# Side-chain choices for a minibinder against a GTPase

The target is a GTPase, possibly one domain of it: MNVILVGPAGSGKSTFAKEFSTYLREGGYDVKVVNLDPATDPIYEADRNLRDFIKTEEVMKKFKLGINGALIKSMEMSLEILDEVIVEGEYVIYDTPGQMELFLYTDFGEKLVEKLNGFTTGLFLIDSCLATSHEKFAACVAQAVVVTLRFSIPFVTIFTKSDLCEALSLKDVKKRISESEGMVAEVLENFLRFVDVTTLPQRIVRISSKDRRGFDEVFGVIHEIFCSCGDIS

The starting design is a 77-residue helical minibinder: GLSKEEVRQRLIKKIREFISYQESRLKAWQEAGDKSAEGKRIIAMLKMKIIMAKGLLEFAKMQEDKSVLETLLRLAN

Predicted structure:
């Protein structure tokens, strides 16, 4: 089973990779973790590390590029060695670049998904503190939708750092609609419709990597998706 | 940079192009008449992608936060 971690900078993606892999190993599973960020040393022991082949700081020097140009060039170069960072295992966690636009903007993400063998699930990780108002919650869902549309794999939306902030829920949005009138109610109803339409293929989970709150739910959701993908009616 | 409305229109254009592309794929699959399990799964996936993209289009039209529009446009490229 392959698990691809995607999320904006500051989402806690690498901390999740470290803590969730430990959680799975404690459960008796064989787990491999892959670093796909050419710009950052992993905080975990990587079974495969893209930086063994391509380091963004070296690309900056070699091609006389600024940081943004070197990040893009690093991802383009990584396509040629993609097979070197793919690994087989019972569970394989792929930790994508901290700037998720690099994973989405280049062909790297699409080619990775195409080359992976076996069941693959994406996790879209976003900080719960970015989803504490109705407008911000809808914006987070919109980002998850764009990510989901870019790939042919199922995605789960993960609100991280739930020990620090509590992300809104559909229940909270529905309550706000019942308390609102006029244009405000219209806006919230459109957000609700948007969220309802777009959450059918994905589930929202709240976690804290600090204390592993929600990790059992993430594990359960991944396996529900796996069973559903094998079910043909 | 771009103004909020320029960002919005670029995002809308990207989403509309995506919808058009997926709709043409859906039409081709339906006209081919593939009744296999794989063919049915592809048709269902295309229908879901189109519904999600249409929802995103309406969100983009109504969003007033420029930074949200800019983030979505970067992700859609």
């Amino acid at each position: 089973m392959n698990v691809i971690l995607v999320g904006p900078a500051g989402s806690g993606k690498s901390t999740f990779a470290k803590e969730f892999s430990t959680y799975l190993r404690e459960g008796g599973y064989d787990v491999k973790v892959v670093n796909l960020d050419p710009a950052t040393d992993p905080i975990y022991e990587a079974d495969r590390n893209l930086r063994d082949f391509i380091k963004t700081e070296e690309v900056m020097k070699k091609f006389k590029l600024g940081i943004n140009g070197a990040l893009i060039k690093s991802m383009e170069m990584s396509l040629e060695i993609l097979d070197e960072v793919i690994v087989e295992g019972e569970y394989v966690i792929y930790d994508t670049p901290g700037q998720m636009e690099l994973f989405l903007y280049t062909d790297f993400g699409e080619k990775l998904v195409e080359k992976l063998n076996g069941f693959t699930t994406g996790l879209f990780l976003i900080d719960s503190c970015l989803a504490t108002s109705h407008e911000k919650f809808a914006a987070c869902v919109a980002q998850a939708v764009v990510v989901t549309l870019r790939f042919s794999i199922p995605f789960v939306t993960i609100f991280t750092k739930s020990d620090l902030c509590e992300a809104l829920s559909l229940k909270d949005v529905k309550k706000r609609i019942s308390e609102s009138e006029g244009m405000v109610a219209e806006v919230l109803e459109n957000f609700l419709r948007f969220v309802d339409v777009t959450t059918l293929p994905q589930r929202i989970v709240r976690i804290s990597s600090k204390d592993r709150r929600g990790f059992d739910e993430v594990f359960g959701v991944i396996h529900e998706i796996f069973c559903s993908c094998g079910d043909i009616s | 940079g771009l103004s909020k409305e320029e960002v919005r229109q670029r995002l809308i254009k990207k989403i509309r192009e995506f919808i058009s592309y997926q709709e043409s794929r859906l039409k081709a699959w339906q006209e081919a008449g593939d009744k296999s399990a794989e063919g049915k799964r592809i048709i269902a996936m295309l229908k879901m992608k189109i519904i999600m993209a249409k929802g995103l289009l309406e969100f983009a039209k109504m969003q007033e936060d420029k930074s949200v529009l800019e983030t979505l446009l970067r992700l859609a490229n």

The site is mostly helical and hydrophobic. One target helix presents A138, A139, A142, V145, V146 and L149, with F191 and F194 on one side and E101, Y105 and R150 on the other. The binder covers it mainly with helices 2 and 3. Below, residues numbered 100 or higher belong to the target, and the rest to the binder.

The structures and binding effects may look plausible, but all are computed, not measured. Each step starts from the best design so far, and its substitutions carry forward only where I say so.

## The middle of helix 2

Step 1 changes L to F at position 56 and R to F at position 74. L56 sits against the target's A142, V145, V146 and F194, while R74 forms a salt bridge with E101. Predicted affinity after these substitutions stands far below that of the starting design. No reliable bound structure emerges. Crowding at the center, loss of the charge pair, or both could be responsible.

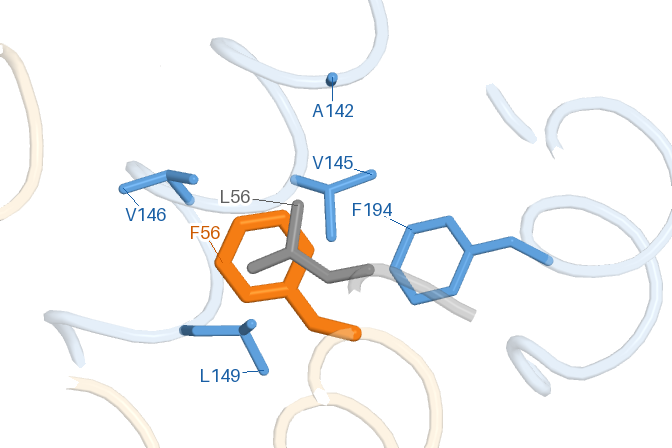
L to F at position 56, with the old side chain gray, the new one orange, and target residues including A142, V146 and F194 blue. Throughout, dashed lines are the polar contacts of just the one model drawn; the text counts only contacts that most of the models share.

Step 2 changes M to K at position 52 and A to L at position 53. M52 contacts the target's V145, T148, L149 and P201, and A53 grazes L149. The pair yields a much looser predicted binder. Its placement is uncertain, but burying lysine's charge in this greasy patch is probably costly.

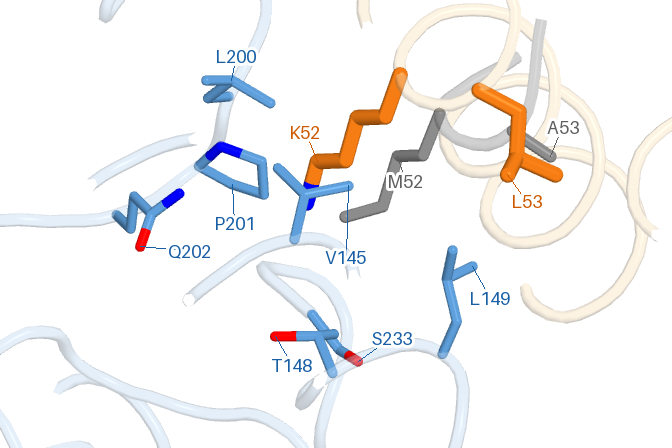
M to K at position 52 and A to L at position 53, near target V145, T148 and L149.

Step 3 changes E to R at position 38 and F to Y at position 59. E38 has no consistent partner, while F59 lies among the target's A138, A139, A142, F191 and F194. Carrying both, the modelled complex appears more stable than the starting one, so both are kept. Y59 retains most of the ring's packing and adds a hydrogen bond to the backbone of A139. R38 only brushes S233, and the R74 salt bridge and contacts with P201 drop out. The new hydrogen bond is a likely contributor, though the charge reversal may also help.

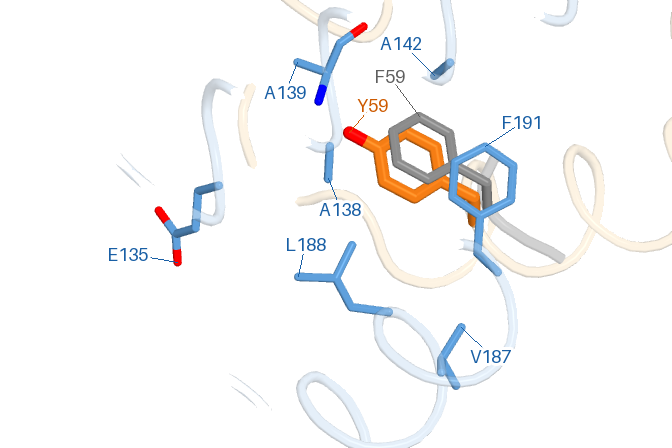
F to Y at position 59, beside target A138, A139, A142 and F191.

Step 4 changes R to K at position 38 and L to F at position 56. R38 skims the target's S233, and L56 rests on A142 and V146. When you put these in, predicted affinity falls sharply. K38 finds no lasting partner, F56 touches V146 and F194, and Y59 loses its hydrogen bond. The bulkier ring may push the nearby tyrosine out of position.

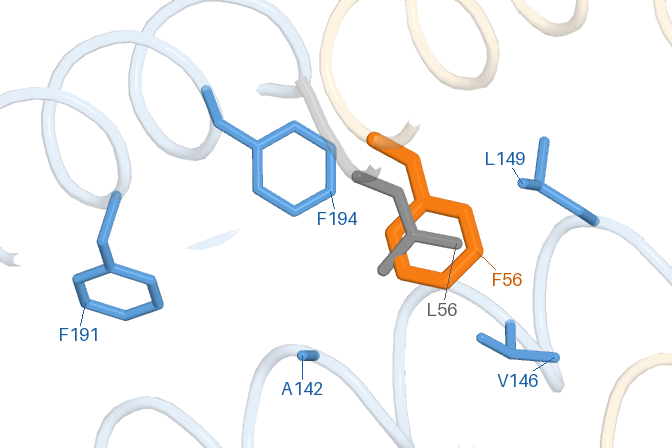
L to F at position 56, among target A142, V146 and F194.

## Along the length of helix 2

Step 5 changes R to E at position 41 and M to L at position 62. R41 leans on the target's I232, and M62 on V184 and V187. Computed affinity afterward stands far below that of the best design so far. There is no dependable pose to inspect, though glutamate might be repelled by the target's D231.

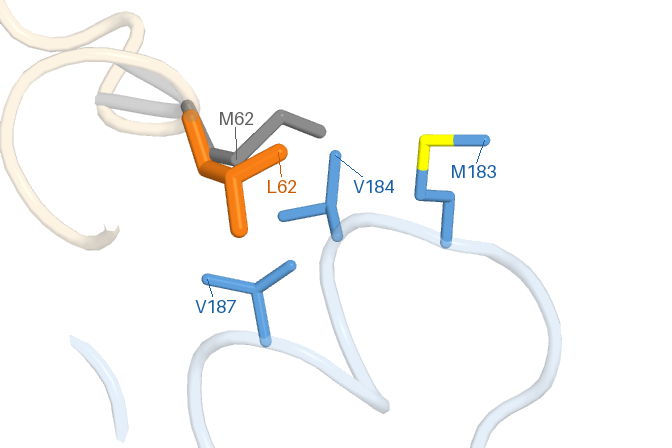
M to L at position 62, overlaid on the earlier pose near target V184 and V187.

Step 6 changes M to Q at position 48 and Y to I at position 59. M48 touches the target's T198, while Y59 contacts A138, A142, L188 and F191 and bonds to A139. Together they yield a far looser binder in the prediction. Q48 hardly reaches T198, and I59 keeps only F191. Isoleucine probably cannot span the two target helices as the ring does.

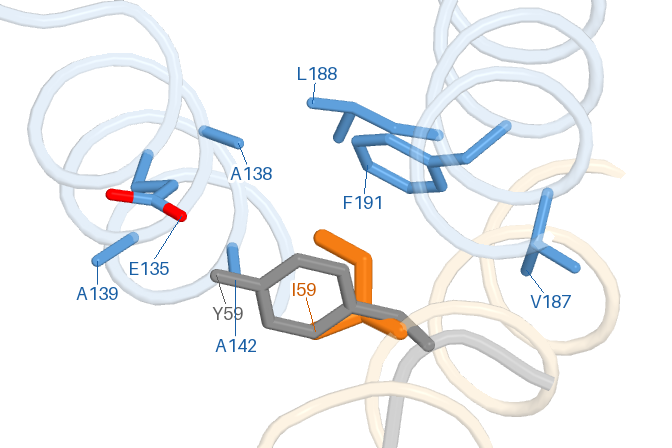
Y to I at position 59, with target A139, A142, L188 and F191.

Step 7 changes R to L at position 41 and M to L at position 52. R41 meets the target's I232, and M52 covers V145, T148 and L149. With both leucines, the modelled complex appears much less stable than the best design so far. L41 makes no consistent contact, L52 touches V145, L149 and T198, and Y59's hydrogen bond disappears. Branched leucine may fit less well than flexible methionine, though losing R41 could matter too.

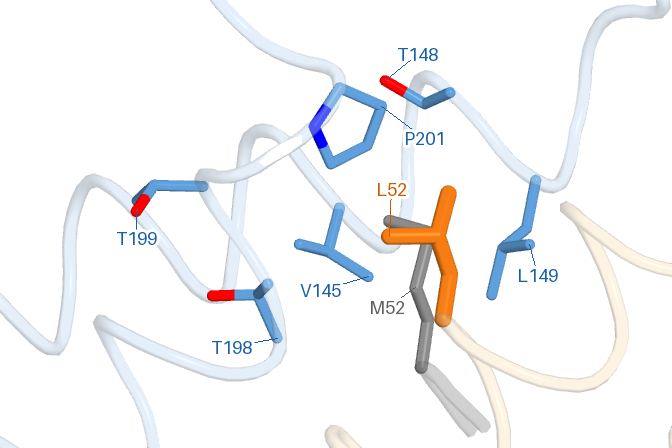
M to L at position 52, near target V145, L149 and T198.

Step 8 changes R to Q at position 41, next to the target's I232, and Y to I at position 59, where the ring bridges A139 and F191. When you make both substitutions, expected affinity drops steeply. No clear binding mode results, which fits a need for the ring without separating it from the change at 41.

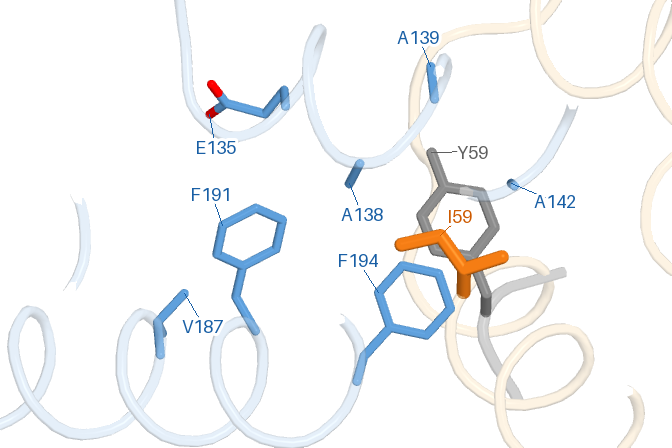
Y to I at position 59, facing target A138, A142, F191 and F194.

Step 9 changes R to H at position 41 and M to F at position 62. R41 contacts the target's I232, and M62 contacts V184 and V187. Predicted affinity stands about level with that of the best design so far, which stays in place. H41 still touches I232, and F62 lies against M183 and V187. Both replacements seem to preserve comparable packing at the edges.

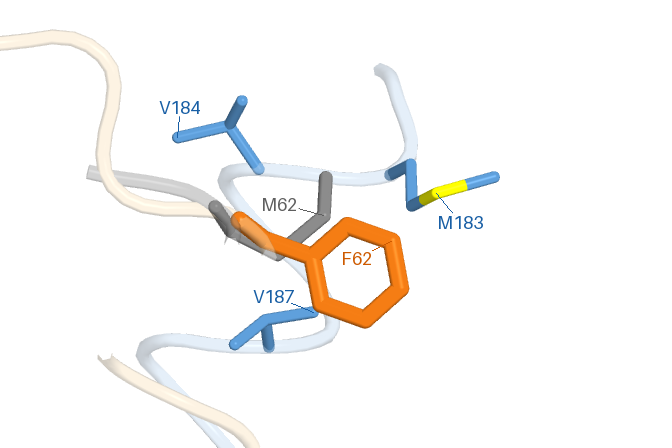
M to F at position 62, beside target M183, V184 and V187.

Step 10 changes K to N at position 49 and I to W at position 51. K49 lies along the target's L149 and hydrogen-bonds to S152, while I51 touches F194. Applied here, the pair yields a much weaker predicted binder. N49 keeps only L149, W51 meets V197, and the binder shifts, breaking the backbone hydrogen bond from L75 to R150. Asparagine may be too short, or tryptophan too bulky.

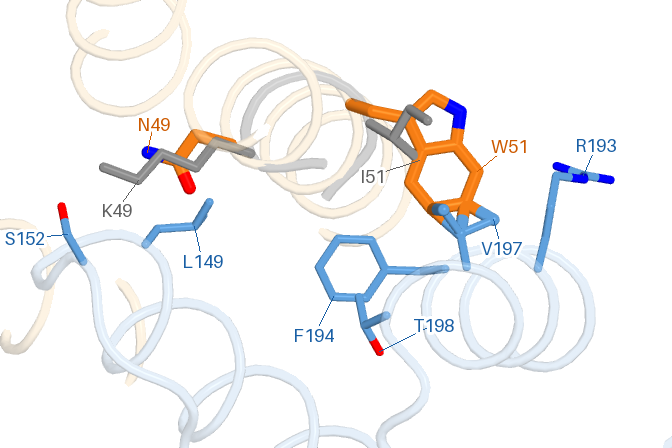
K to N at position 49 and I to W at position 51, near target L149, S152, F194 and V197.

## Helix 3 and the central hydrophobic strip

Step 11 changes L to Y at position 72 and N to E at position 77. L72 sits on the target's A142 and Q143, and N77 on Y105. Carrying these, the complex is predicted to be far less stable. Its geometry is unresolved, but tyrosine could crowd the target helix, and glutamate adds negative charge on the side bearing E101.

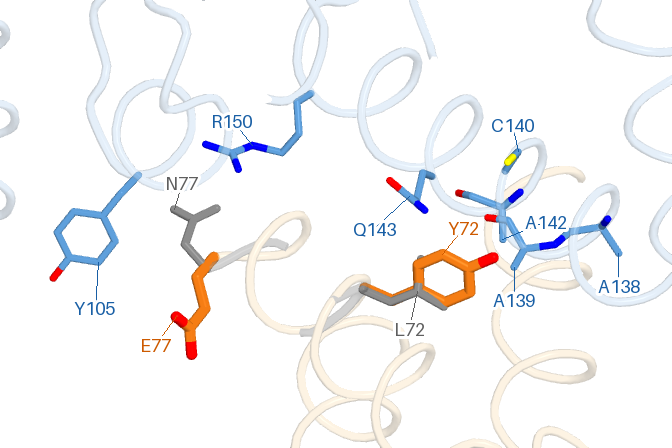
L to Y at position 72 and N to E at position 77, overlaid on the earlier pose near target Y105, A142 and Q143.

Step 12 changes K to M at position 49 and M to S at position 52. K49 engages the target's L149 and S152, and M52 covers V145, T148 and L149. When you introduce both, computed affinity falls a long way. M49 has no stable contact, S52 just grazes F191, and the binder moves, losing helix 3 contacts at V68, T71 and R74. Removing a hydrogen bond and a hydrophobic anchor together probably unseats it.

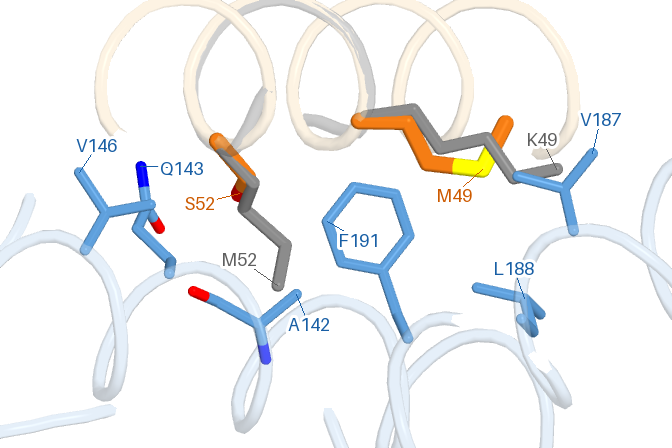
K to M at position 49 and M to S at position 52, with the old binder overlaid on the new pose near target V146 and F191.

Step 13 changes L to Y at position 56 and L to I at position 72. Both leucines touch the target's A142, with L56 also on V146 and L72 on Q143. Modelled affinity stands far below that of the best design so far. No trustworthy pose emerges, but the surface around A142 may suit leucine's particular shape.

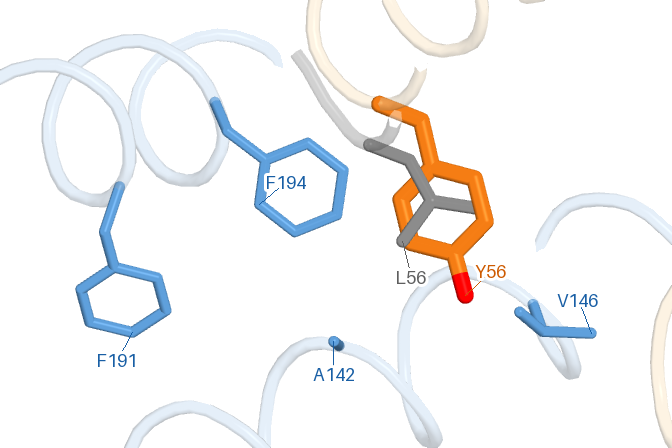
L to Y at position 56, among target A142, V146, F191 and F194.

Step 14 changes R to P at position 41, which contacts the target's I232, and L to F at position 72, which contacts A142 and Q143. These yield a binder expected to be much looser. It has no well-defined placement. Proline could disrupt helix 2, and phenylalanine may not fit where leucine does.

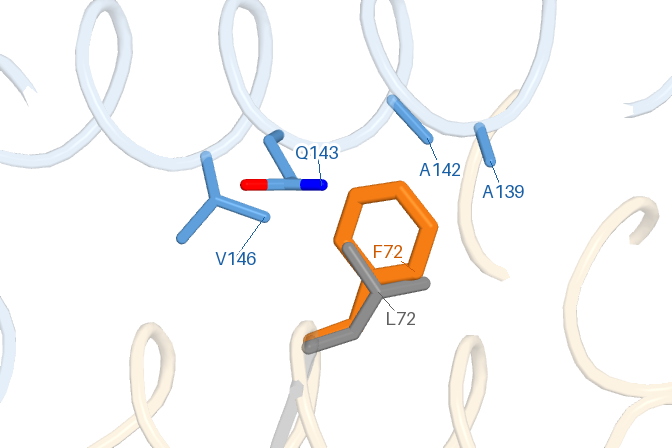
L to F at position 72, overlaid on the earlier pose beside target A142 and Q143.

Step 15 changes K to R at position 49 and L to F at position 56. K49 reaches the target's L149 and S152, and L56 rests on A142 and V146. With this pair, the computed complex appears far less stable. R49 bonds to the backbone of L149 and F56 meets V145 and V146, but the binder shifts, losing Y59's hydrogen bond and R74's contact with E101. As in step 4, a ring at 56 may displace its neighbors.

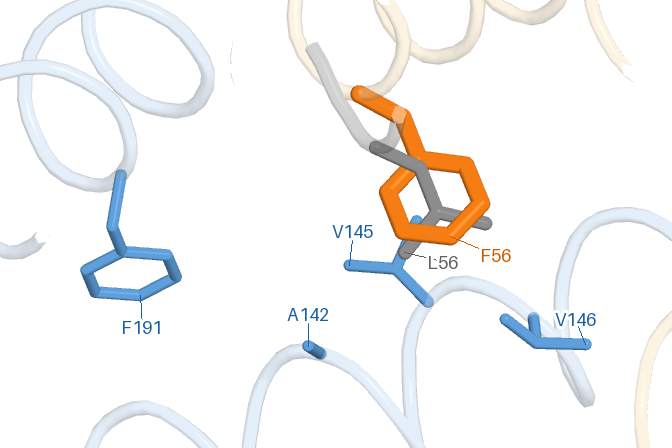
L to F at position 56, against target A142, V145 and V146.

## The flanks of the site

Step 16 changes I to K at position 51 and G to A at position 55. I51 contacts the target's F194, while G55 scarcely reaches F191 and F194. When you put these in, predicted affinity rises, and both carry forward. K51 and A55 both settle against V197. Elsewhere, M48 regains P201, M62 meets F191, and K49 bonds to the backbone of F151. Alanine may fill a small gap and steady the helix, while lysine can pack with its stem and leave its charge in water. Their contributions cannot be separated.

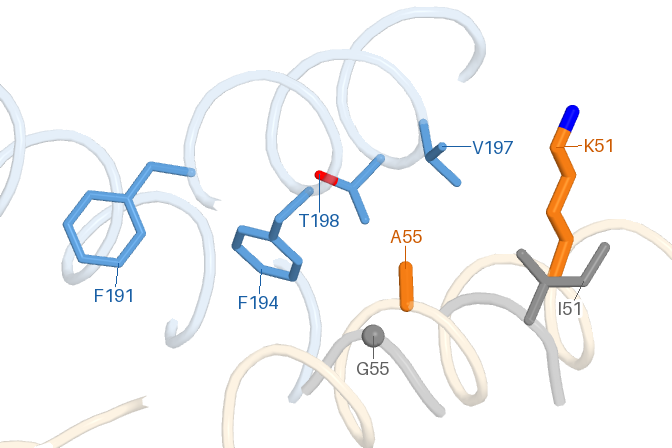
I to K at position 51 and G to A at position 55, near target F194 and V197.

Step 17 changes K to I at position 49 and Y to M at position 59. K49 touches the target's L149 and bonds to F151, while Y59 contacts A138, A142, F191 and F194 and bonds to A139. Predicted affinity afterward stands far below that of the best design so far. I49 touches S152, and M59 keeps A142 and F194. A53 gains L149, but M48, L56 and M62 lose contacts. Neither new side chain can donate a hydrogen bond, which probably contributes.

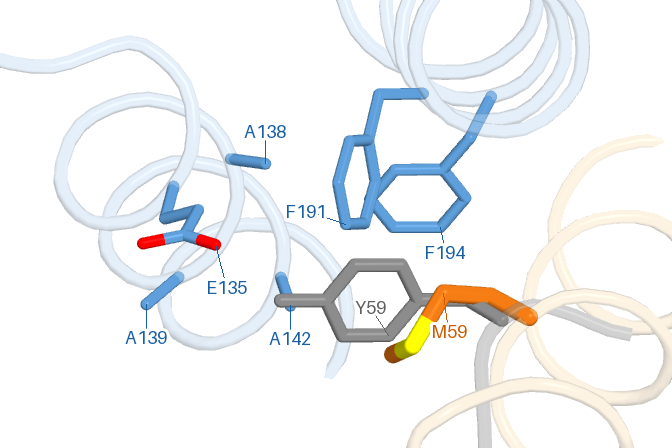
Y to M at position 59, beside target A139, A142, F191 and F194.

Step 18 changes Y to V at position 59 and L to P at position 75. Y59 has those same contacts, while L75 nestles among the target's M100, E101, Q143 and V146, with a backbone hydrogen bond to R150. The pair yields a far looser predicted binder. No reliable structure shows why, but valine lacks the ring's reach and proline likely distorts helix 3.

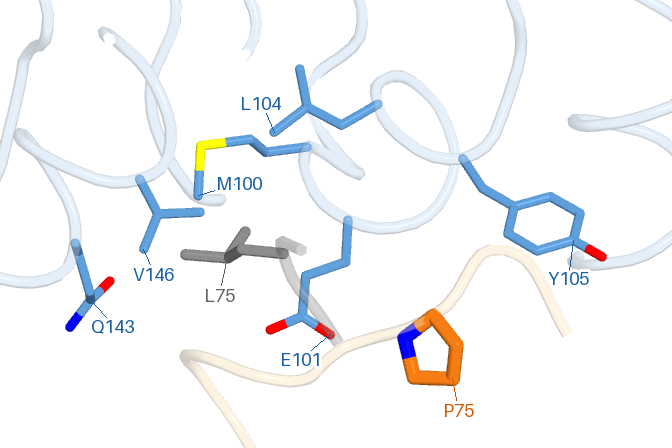
L to P at position 75, overlaid on the earlier pose near target M100, E101, Q143 and V146.

## The whole interface

The best design overall combines steps 3 and 16 and is predicted to bind far better than the start: GLSKEEVRQRLIKKIREFISYQESRLKAWQEAGDKSARGKRIIAMLKMKIKMAKALLEYAKMQEDKSVLETLLRLAN

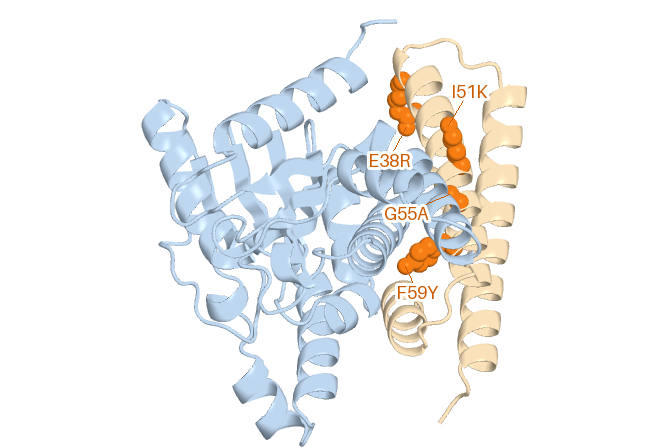
The final complex, with the target pale blue, the binder pale orange, and side chains that differ from the start as orange spheres.

The predictions favor flexible or moderately sized hydrophobic side chains along the target's central helix: M52 on V145, L56 and L72 around A142, and L75 by M100 and V146. At position 59 they favor tyrosine, whose ring reaches F191 and F194 while its hydroxyl can bond to the backbone of A139. Facing V197, they favor small A55 paired with long, polar K51.

Around the rim, the favored design uses basic side chains: K49 bonds to the target's F151 backbone, R41 pairs with D231, and R74 with E101. There is some latitude here, since H41 with F62 does about as well.

Every step changes two residues, so single-position rules remain inferences. With that caveat, the predictions argue against aromatic rings at 56 and 72, nonaromatic residues at 59, replacing K49 or M52, and proline within the binding helices.